Student: The target is a proline hydroxylase from Xanthomonadales, possibly one domain of it: MPADLPQPTYGAEIDGKRLAVFDDLLPSAALERLTAAMYKSGFTRNEVARPDVAAFRHWACEIPGDALAQLPVWEPTRRALARFAPGRDYRPYRSYVNANFYGDMLFTHTDCLPGSDELTALWYVCTAWDHEWGGETLFFDSRNDARAVVSPRPGRLAIFNGNLTHAGRPPSRICVEPRFTLALKLQAPG

The starting binder is this nanobody: EVQLVESGGGLVQTGDSLRLSCAASGSIDGADEMAWFRQAPGKQRELVARVFRNTTKFYADFAKVRFTISRDTAKQTVYLQMSSLRPEDTAVYYCAVKLDGIDYWGQGTQVTVSS

Predicted structure:
Amino acid sequence: MPADLPQPTYGAEIDGKRLAVFDDLLPSAALERLTAAMYKSGFTRNEVARPDVAAFRHWACEIPGDALAQLPVWEPTRRALARFAPGRDYRPYRSYVNANFYGDMLFTHTDCLPGSDELTALWYVCTAWDHEWGGETLFFDSRNDARAVVSPRPGRLAIFNGNLTHAGRPPSRICVEPRFTLALKLQAPG
Amino acid sequence: EVQLVESGGGLVQTGDSLRLSCAASGSIDGADEMAWFRQAPGKQRELVARVFRNTTKFYADFAKVRFTISRDTAKQTVYLQMSSLRPEDTAVYYCAVKLDGIDYWGQGTQVTVSS
Repeated sequence: MPADLPQPTYGAEIDGKRLAVFDDLLPSAALERLTAAMYKSGFTRNEVARPDVAAFRHWACEIPGDALAQLPVWEPTRRALARFAPGRDYRPYRSYVNANFYGDMLFTHTDCLPGSDELTALWYVCTAWDHEWGGETLFFDSRNDARAVVSPRPGRLAIFNGNLTHAGRPPSRICVEPRFTLALKLQAPG
Repeated sequence: EVQLVESGGGLVQTGDSLRLSCAASGSIDGADEMAWFRQAPGKQRELVARVFRNTTKFYADFAKVRFTISRDTAKQTVYLQMSSLRPEDTAVYYCAVKLDGIDYWGQGTQVTVSS
């Protein structure tokens, strides 16, 4: 194997679909700069989780494909992907940032059409996150039971199969900070 | 809201070619992926082909040589070109688009390949 690859902090398998969580992949200075950039980004409220909740859009900001390679998250994502799916060349086809505030509603959804072989890499972009602030990502089985939880943490990365059902819960009432998540949607080659 | 309408299905002979069209009622320029699925009677719906926002294409094994997915951005239309059709290709073909976090599905078009 090439250079030592990062190890997940923990993971889960739900109905044959995988989730792995990685911590401490970004230097503090890089995370601070990325977080500051999120506060300066222009967001539009145009993203939805599913058709039946389309009235409950949330804030998102697209990252152009040529900008992704310049972001400090790209190289750590590549290394984590090599751990998660060795020998598979998943490549980004869309990248964006979600911003969620107290009262924003994120409903259960999947990130891809049925049968897609794709992964989502989800970065929690913040310099601090109190456990009382909520904002957890819940992952569900086919019976809609929550089987895994990923709490926001500074610079945390979750990698999961794109068809794994999930929801980002809103931050709690005491959280005055936005919940920033940076998502990379990654497809397998043909 | 975007509506998807498939057309171009029908009855054909083994070995024939057929082009399916999926017309969108509005812009699908920002779609993450567009795909064709099919469902034969008594069987589960299965992927045929998909094309992603970055123009990358994927095909199910049975489709890799014989079928081509494409899009016409000016017409907001997704196509499935099918060649060398076989009786086992008989199915209802559905168009699907993932756009702005929403899965949109067409009503389907029947393709019947006689032996």

Where do they meet?

Tutor: The target offers strands bearing Y93 and the positive R94 and K185, and loops bearing hydrophobic L113 and the acidic E47 and E118. Numbering is sequential along each chain, not by an antibody scheme. All structures and binding outcomes here are computed, not measured.

Student: With the start as the running best, how do the binder replacements R53K+F58V fare?

Tutor: They come out behind in the prediction. R53 lay against target R94 despite their like charges, and F58 covered target A188, P189 and G190. Lysine keeps the charge and valine offers less surface, a plausible cost, but this design has no reliable pose.

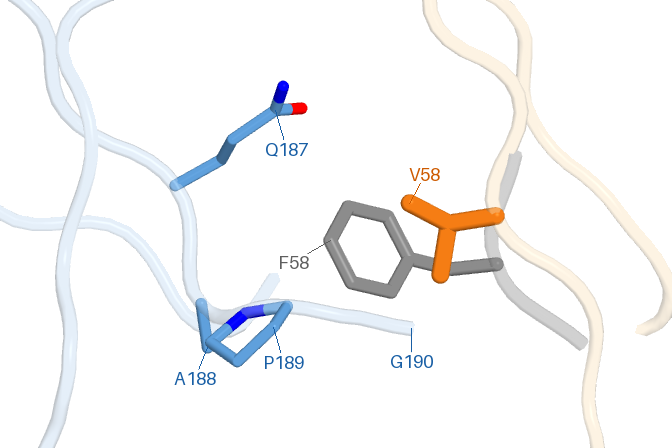
F58V near target Q187, A188, P189 and G190, with the old side chain gray, the new orange and target residues blue. Only one of the repeated predictions is pictured each time, with dashes for its possible hydrogen bonds; the text goes by what most predictions agree on, which may be fewer bonds.

Student: What about D32E+I102K?

Tutor: That falls far behind. D32 formed salt bridges with target R94 and K185, while I102 rested on target V48 and P51. The new geometry is uncertain; a longer acid may fit poorly, or lysine may not suit the nonpolar patch.

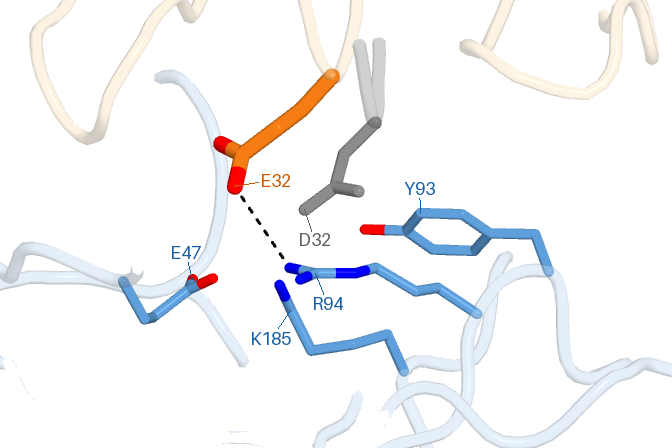
D32E near target R94 and K185.

Student: And E33V+R53F?

Tutor: This comes out far ahead in the prediction and becomes the running best. E33 hydrogen-bonded to target S116 and the L113 backbone, but sat near negative E118. Valine gives up those bonds and still packs against L113. F53 keeps contact with target R94 without arginine's charge, and the binder's G30 backbone gains a hydrogen bond to R94. Both replacements may relieve repulsion, though their contributions cannot be separated.

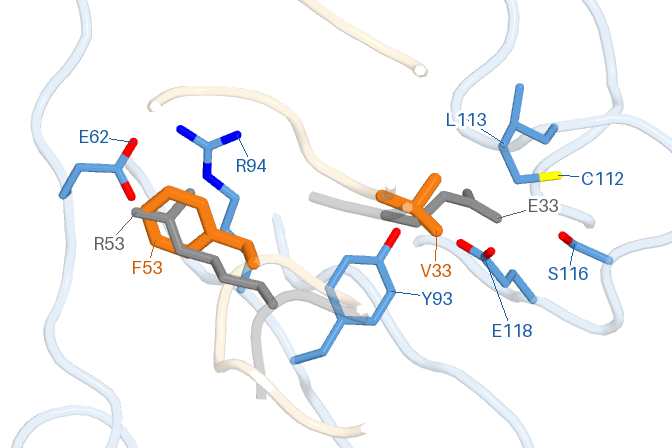
E33V and R53F near target R94, L113, S116 and E118.

Student: How does D32Y+A35I do?

Tutor: It lands far behind, without a dependable pose. Tyrosine lacks the charge that paired D32 with target R94 and K185. A35 only grazed target L113, and there may be no room there for isoleucine.

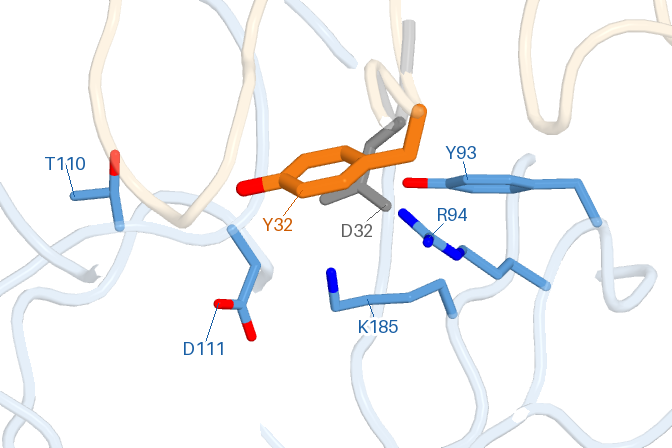
D32Y, overlaid on the earlier pose, near target R94 and K185.

Student: And D32N+A35V?

Tutor: Again the prediction puts it far behind, and its placement is uncertain. Asparagine is about aspartate's size but cannot form salt bridges with target R94 and K185. That suggests charge matters, although the bulkier V35 could also be responsible.

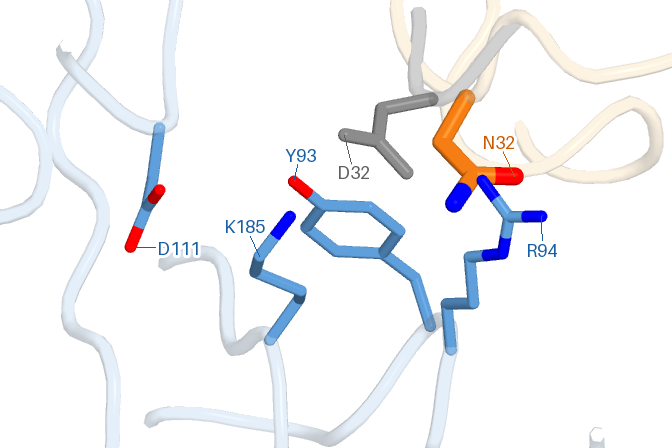
D32N, overlaid on the earlier pose, near target R94 and K185.

Student: What happens with V33T+I102V?

Tutor: The design trails by a wide margin. V33 lay against target L113, and I102 against target A49, R50 and P51. Added polarity at one position and a shorter side chain at the other may weaken that packing, but no trustworthy pose shows it.

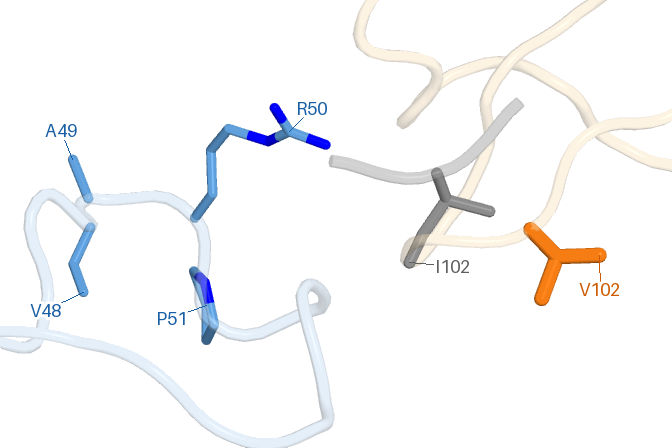
I102V near target V48, A49, R50 and P51.

Student: And A35I+D103T?

Tutor: It comes out far behind. A35 brushed target L113 and D103 packed against it. Both new side chains branch near the backbone and might fit awkwardly, though their contacts are unresolved.

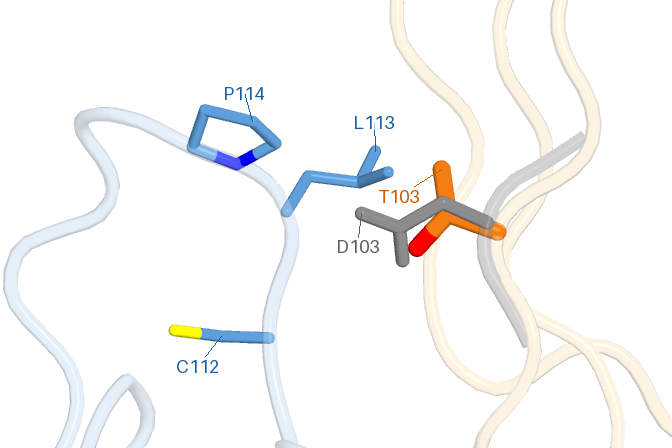
D103T, overlaid on the earlier pose, near target C112, L113 and P114.

Student: What about G30F+A31L?

Tutor: This too drops far behind, with no settled pose. The G30 backbone hydrogen-bonded to target R94, which A31 scarcely reached. Bulky replacements could distort this part of CDR1.

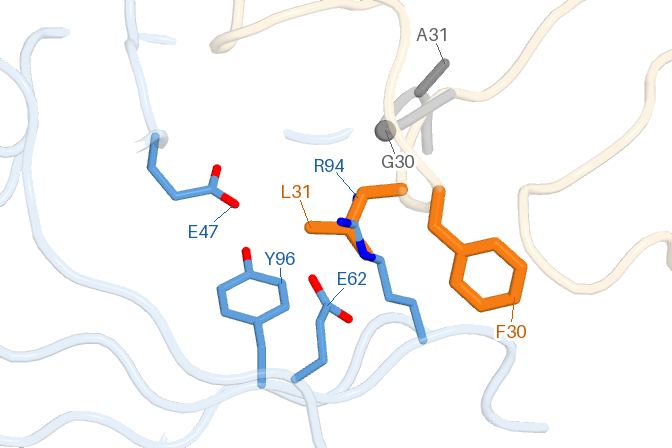
G30F and A31L, overlaid on the earlier pose, near target E47, E62, R94 and Y96.

Student: How does T56D+F58S compare?

Tutor: It comes out ahead and is the new running best. D56, like the threonine before it, only skims target Q187, while S58 gives up phenylalanine's contact with target G190. Elsewhere, binder V33 gains packing against target Y93, and binder R50 loses it against target S116. These contacts do not clearly explain the gain.

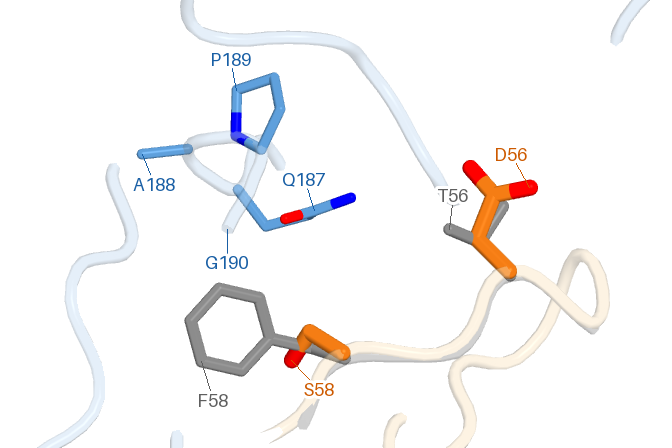
T56D and F58S near target Q187, A188, P189 and G190.

Student: And D100M+D103I?

Tutor: The prediction places it behind. D100 lay on target V48, near the like charge of E47; methionine merely grazes target N46 and R57. I103 still meets target L113, but binder A96 no longer does, and binder K98 loses hydrogen bonds to target T110 and the C112 backbone. Those losses may outweigh any relief of repulsion.

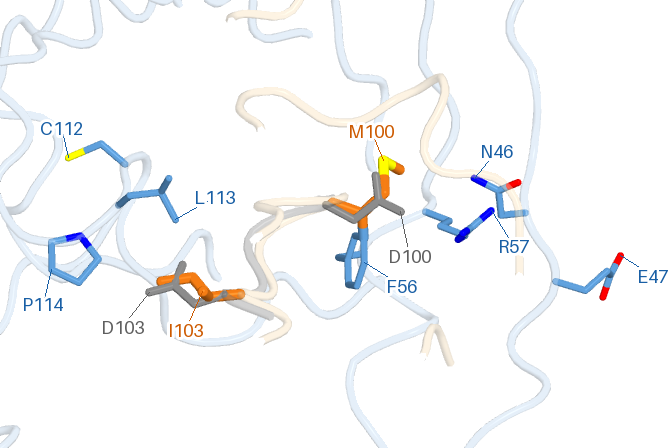
D100M and D103I near target N46, E47, R57 and L113.

Student: What does G30S+M34T do?

Tutor: It falls far behind and cannot be placed reliably. G30 bonded to target R94 through its backbone, while M34 had no steady target contact. The loop may need glycine's flexibility, or methionine may support the binder's own fold.

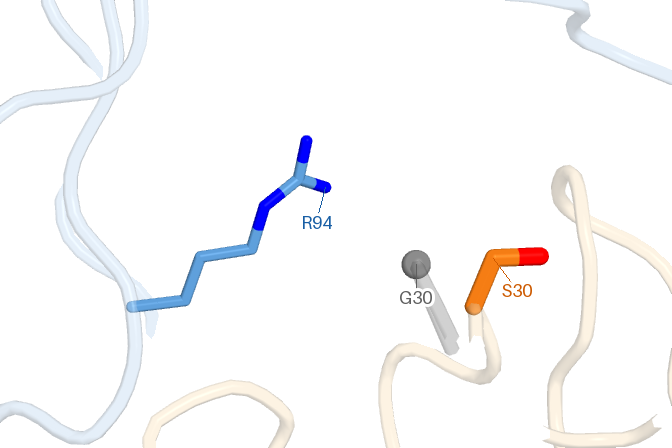
G30S near target R94.

Student: And R50S+K98S in the binder?

Tutor: Far behind in the prediction. Binder R50 hydrogen-bonded to target S116 and paired with E118. K98 lay along target D111, C112 and L113, hydrogen-bonding to T110 and the C112 backbone. No firm pose emerges, but short, neutral serines probably cannot fill those roles.

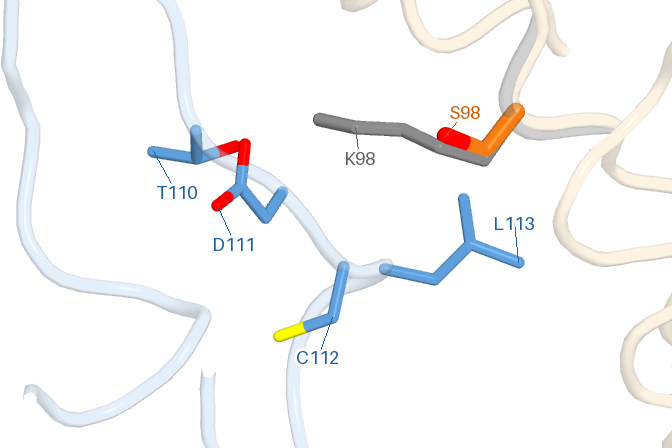
K98S, overlaid on the earlier pose, near target T110, D111, C112 and L113.

Student: What about R50S+D103Y?

Tutor: That also ends up far behind, with its contacts undetermined. Serine forfeits the salt bridge to target E118, and tyrosine might crowd target L113, where D103 rested.

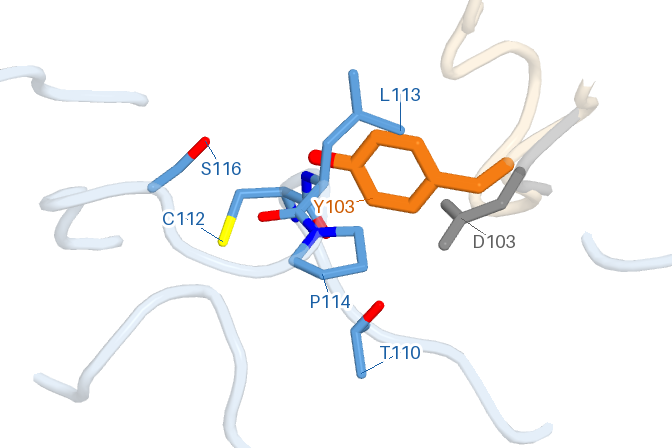
D103Y, overlaid on the earlier pose, near target C112, L113 and P114.

Student: And A31E+K98S?

Tutor: It comes out far behind and lacks a convincing pose. A31 hardly touched target R94, and an acid there does not rescue the design. Losing K98's hold on the target's T110 to L113 stretch is a plausible cause, though neither replacement is isolated.

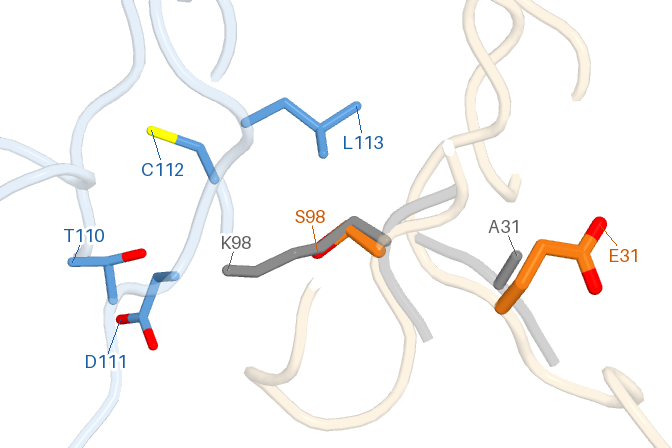
K98S and A31E, with target T110, D111, C112 and L113.

Student: How does D100K+G101M fare?

Tutor: It moves ahead in the prediction and becomes the running best. Where D100 faced a like charge, K100 forms a salt bridge with target E47. G101 made only glancing contact, whereas methionine packs against target A49, L106 and H109. Binder R50 also gains a salt bridge with target D117, although K98 loses its bond to the target C112 backbone. Matched charge and added nonpolar contact may both help.

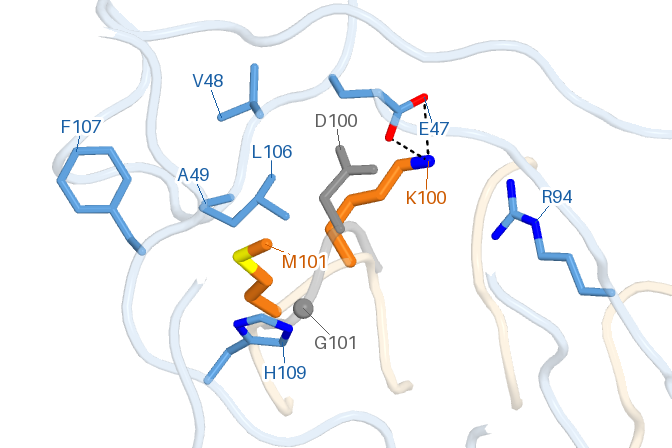
D100K and G101M near target E47, A49, L106 and H109.

Student: What about V33K+M101G?

Tutor: That comes out far behind. K33 keeps valine's packing against target Y93 and L113, adding hydrogen bonds to Y93 and the D111 backbone and a salt bridge with E118. But glycine surrenders methionine's packing, and the salt bridges to target E47 and D117 disappear. The new polar contacts may not repay those losses or the cost of burying lysine.

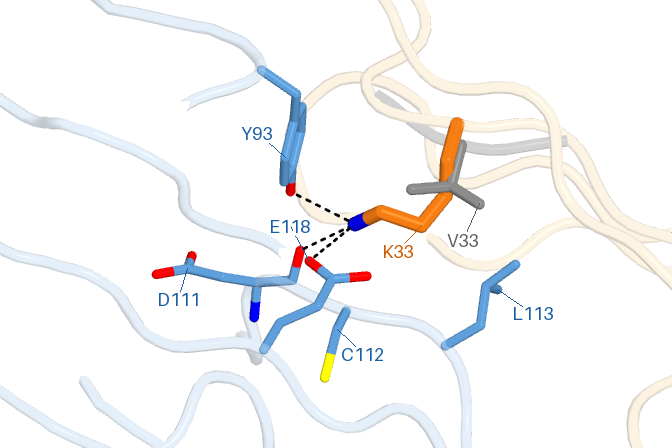
V33K near target Y93, D111, L113 and E118.

Student: And V33T+K100D?

Tutor: The prediction leaves it behind. Threonine only brushes target Y93 and L113, where valine packed. D100 regains contact with target V48 but swaps the E47 salt bridge for a like charge. Either change could account for the decline.

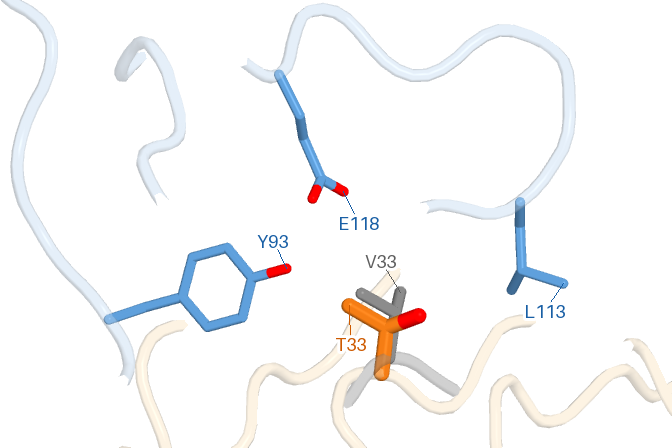
V33T near target Y93, L113 and E118.

Student: Which design is best overall?

Tutor: The one carrying E33V+R53F+T56D+F58S+D100K+G101M. It comes out far ahead of the start in the prediction, with a confidently modelled interface: EVQLVESGGGLVQTGDSLRLSCAASGSIDGADVMAWFRQAPGKQRELVARVFFNTDKSYADFAKVRFTISRDTAKQTVYLQMSSLRPEDTAVYYCAVKLKMIDYWGQGTQVTVSS

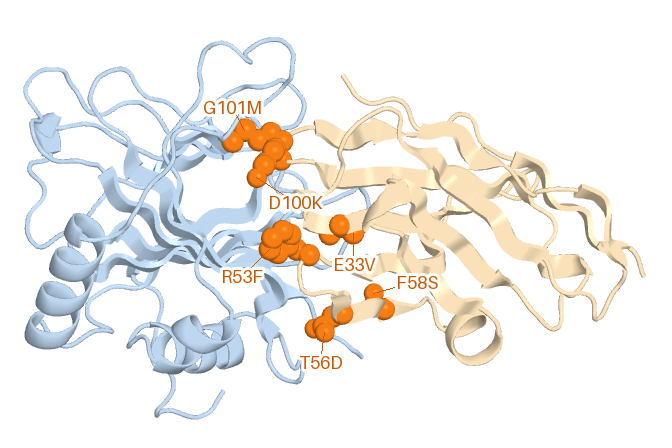
The whole final complex, with the target pale blue, the binder pale orange and side chains that differ from the start as orange spheres.

Student: So what does this target want from a binder?

Tutor: The predictions favor matched charges: binder D32 facing target R94 and K185, binder R50 facing target D117 and E118, and binder K100 facing target E47. They also favor the long K98, hydrogen-bonded to target T110.

Nonpolar side chains suit the spaces between: V33 on target Y93 and L113, F53 against target R94, M101 on target A49, L106 and H109, and I102 on target R50 and P51. Binder positions 56 and 58 make little direct contact.

Designs fare better when they keep binder positions 30, 31 and 35 small and retain D103 beside target L113. Avoid like charges near target E47, R94 and E118, polar residues at binder position 33, and shortening binder R50 or K98. Since the replacements come in pairs, each single-position preference remains an inference.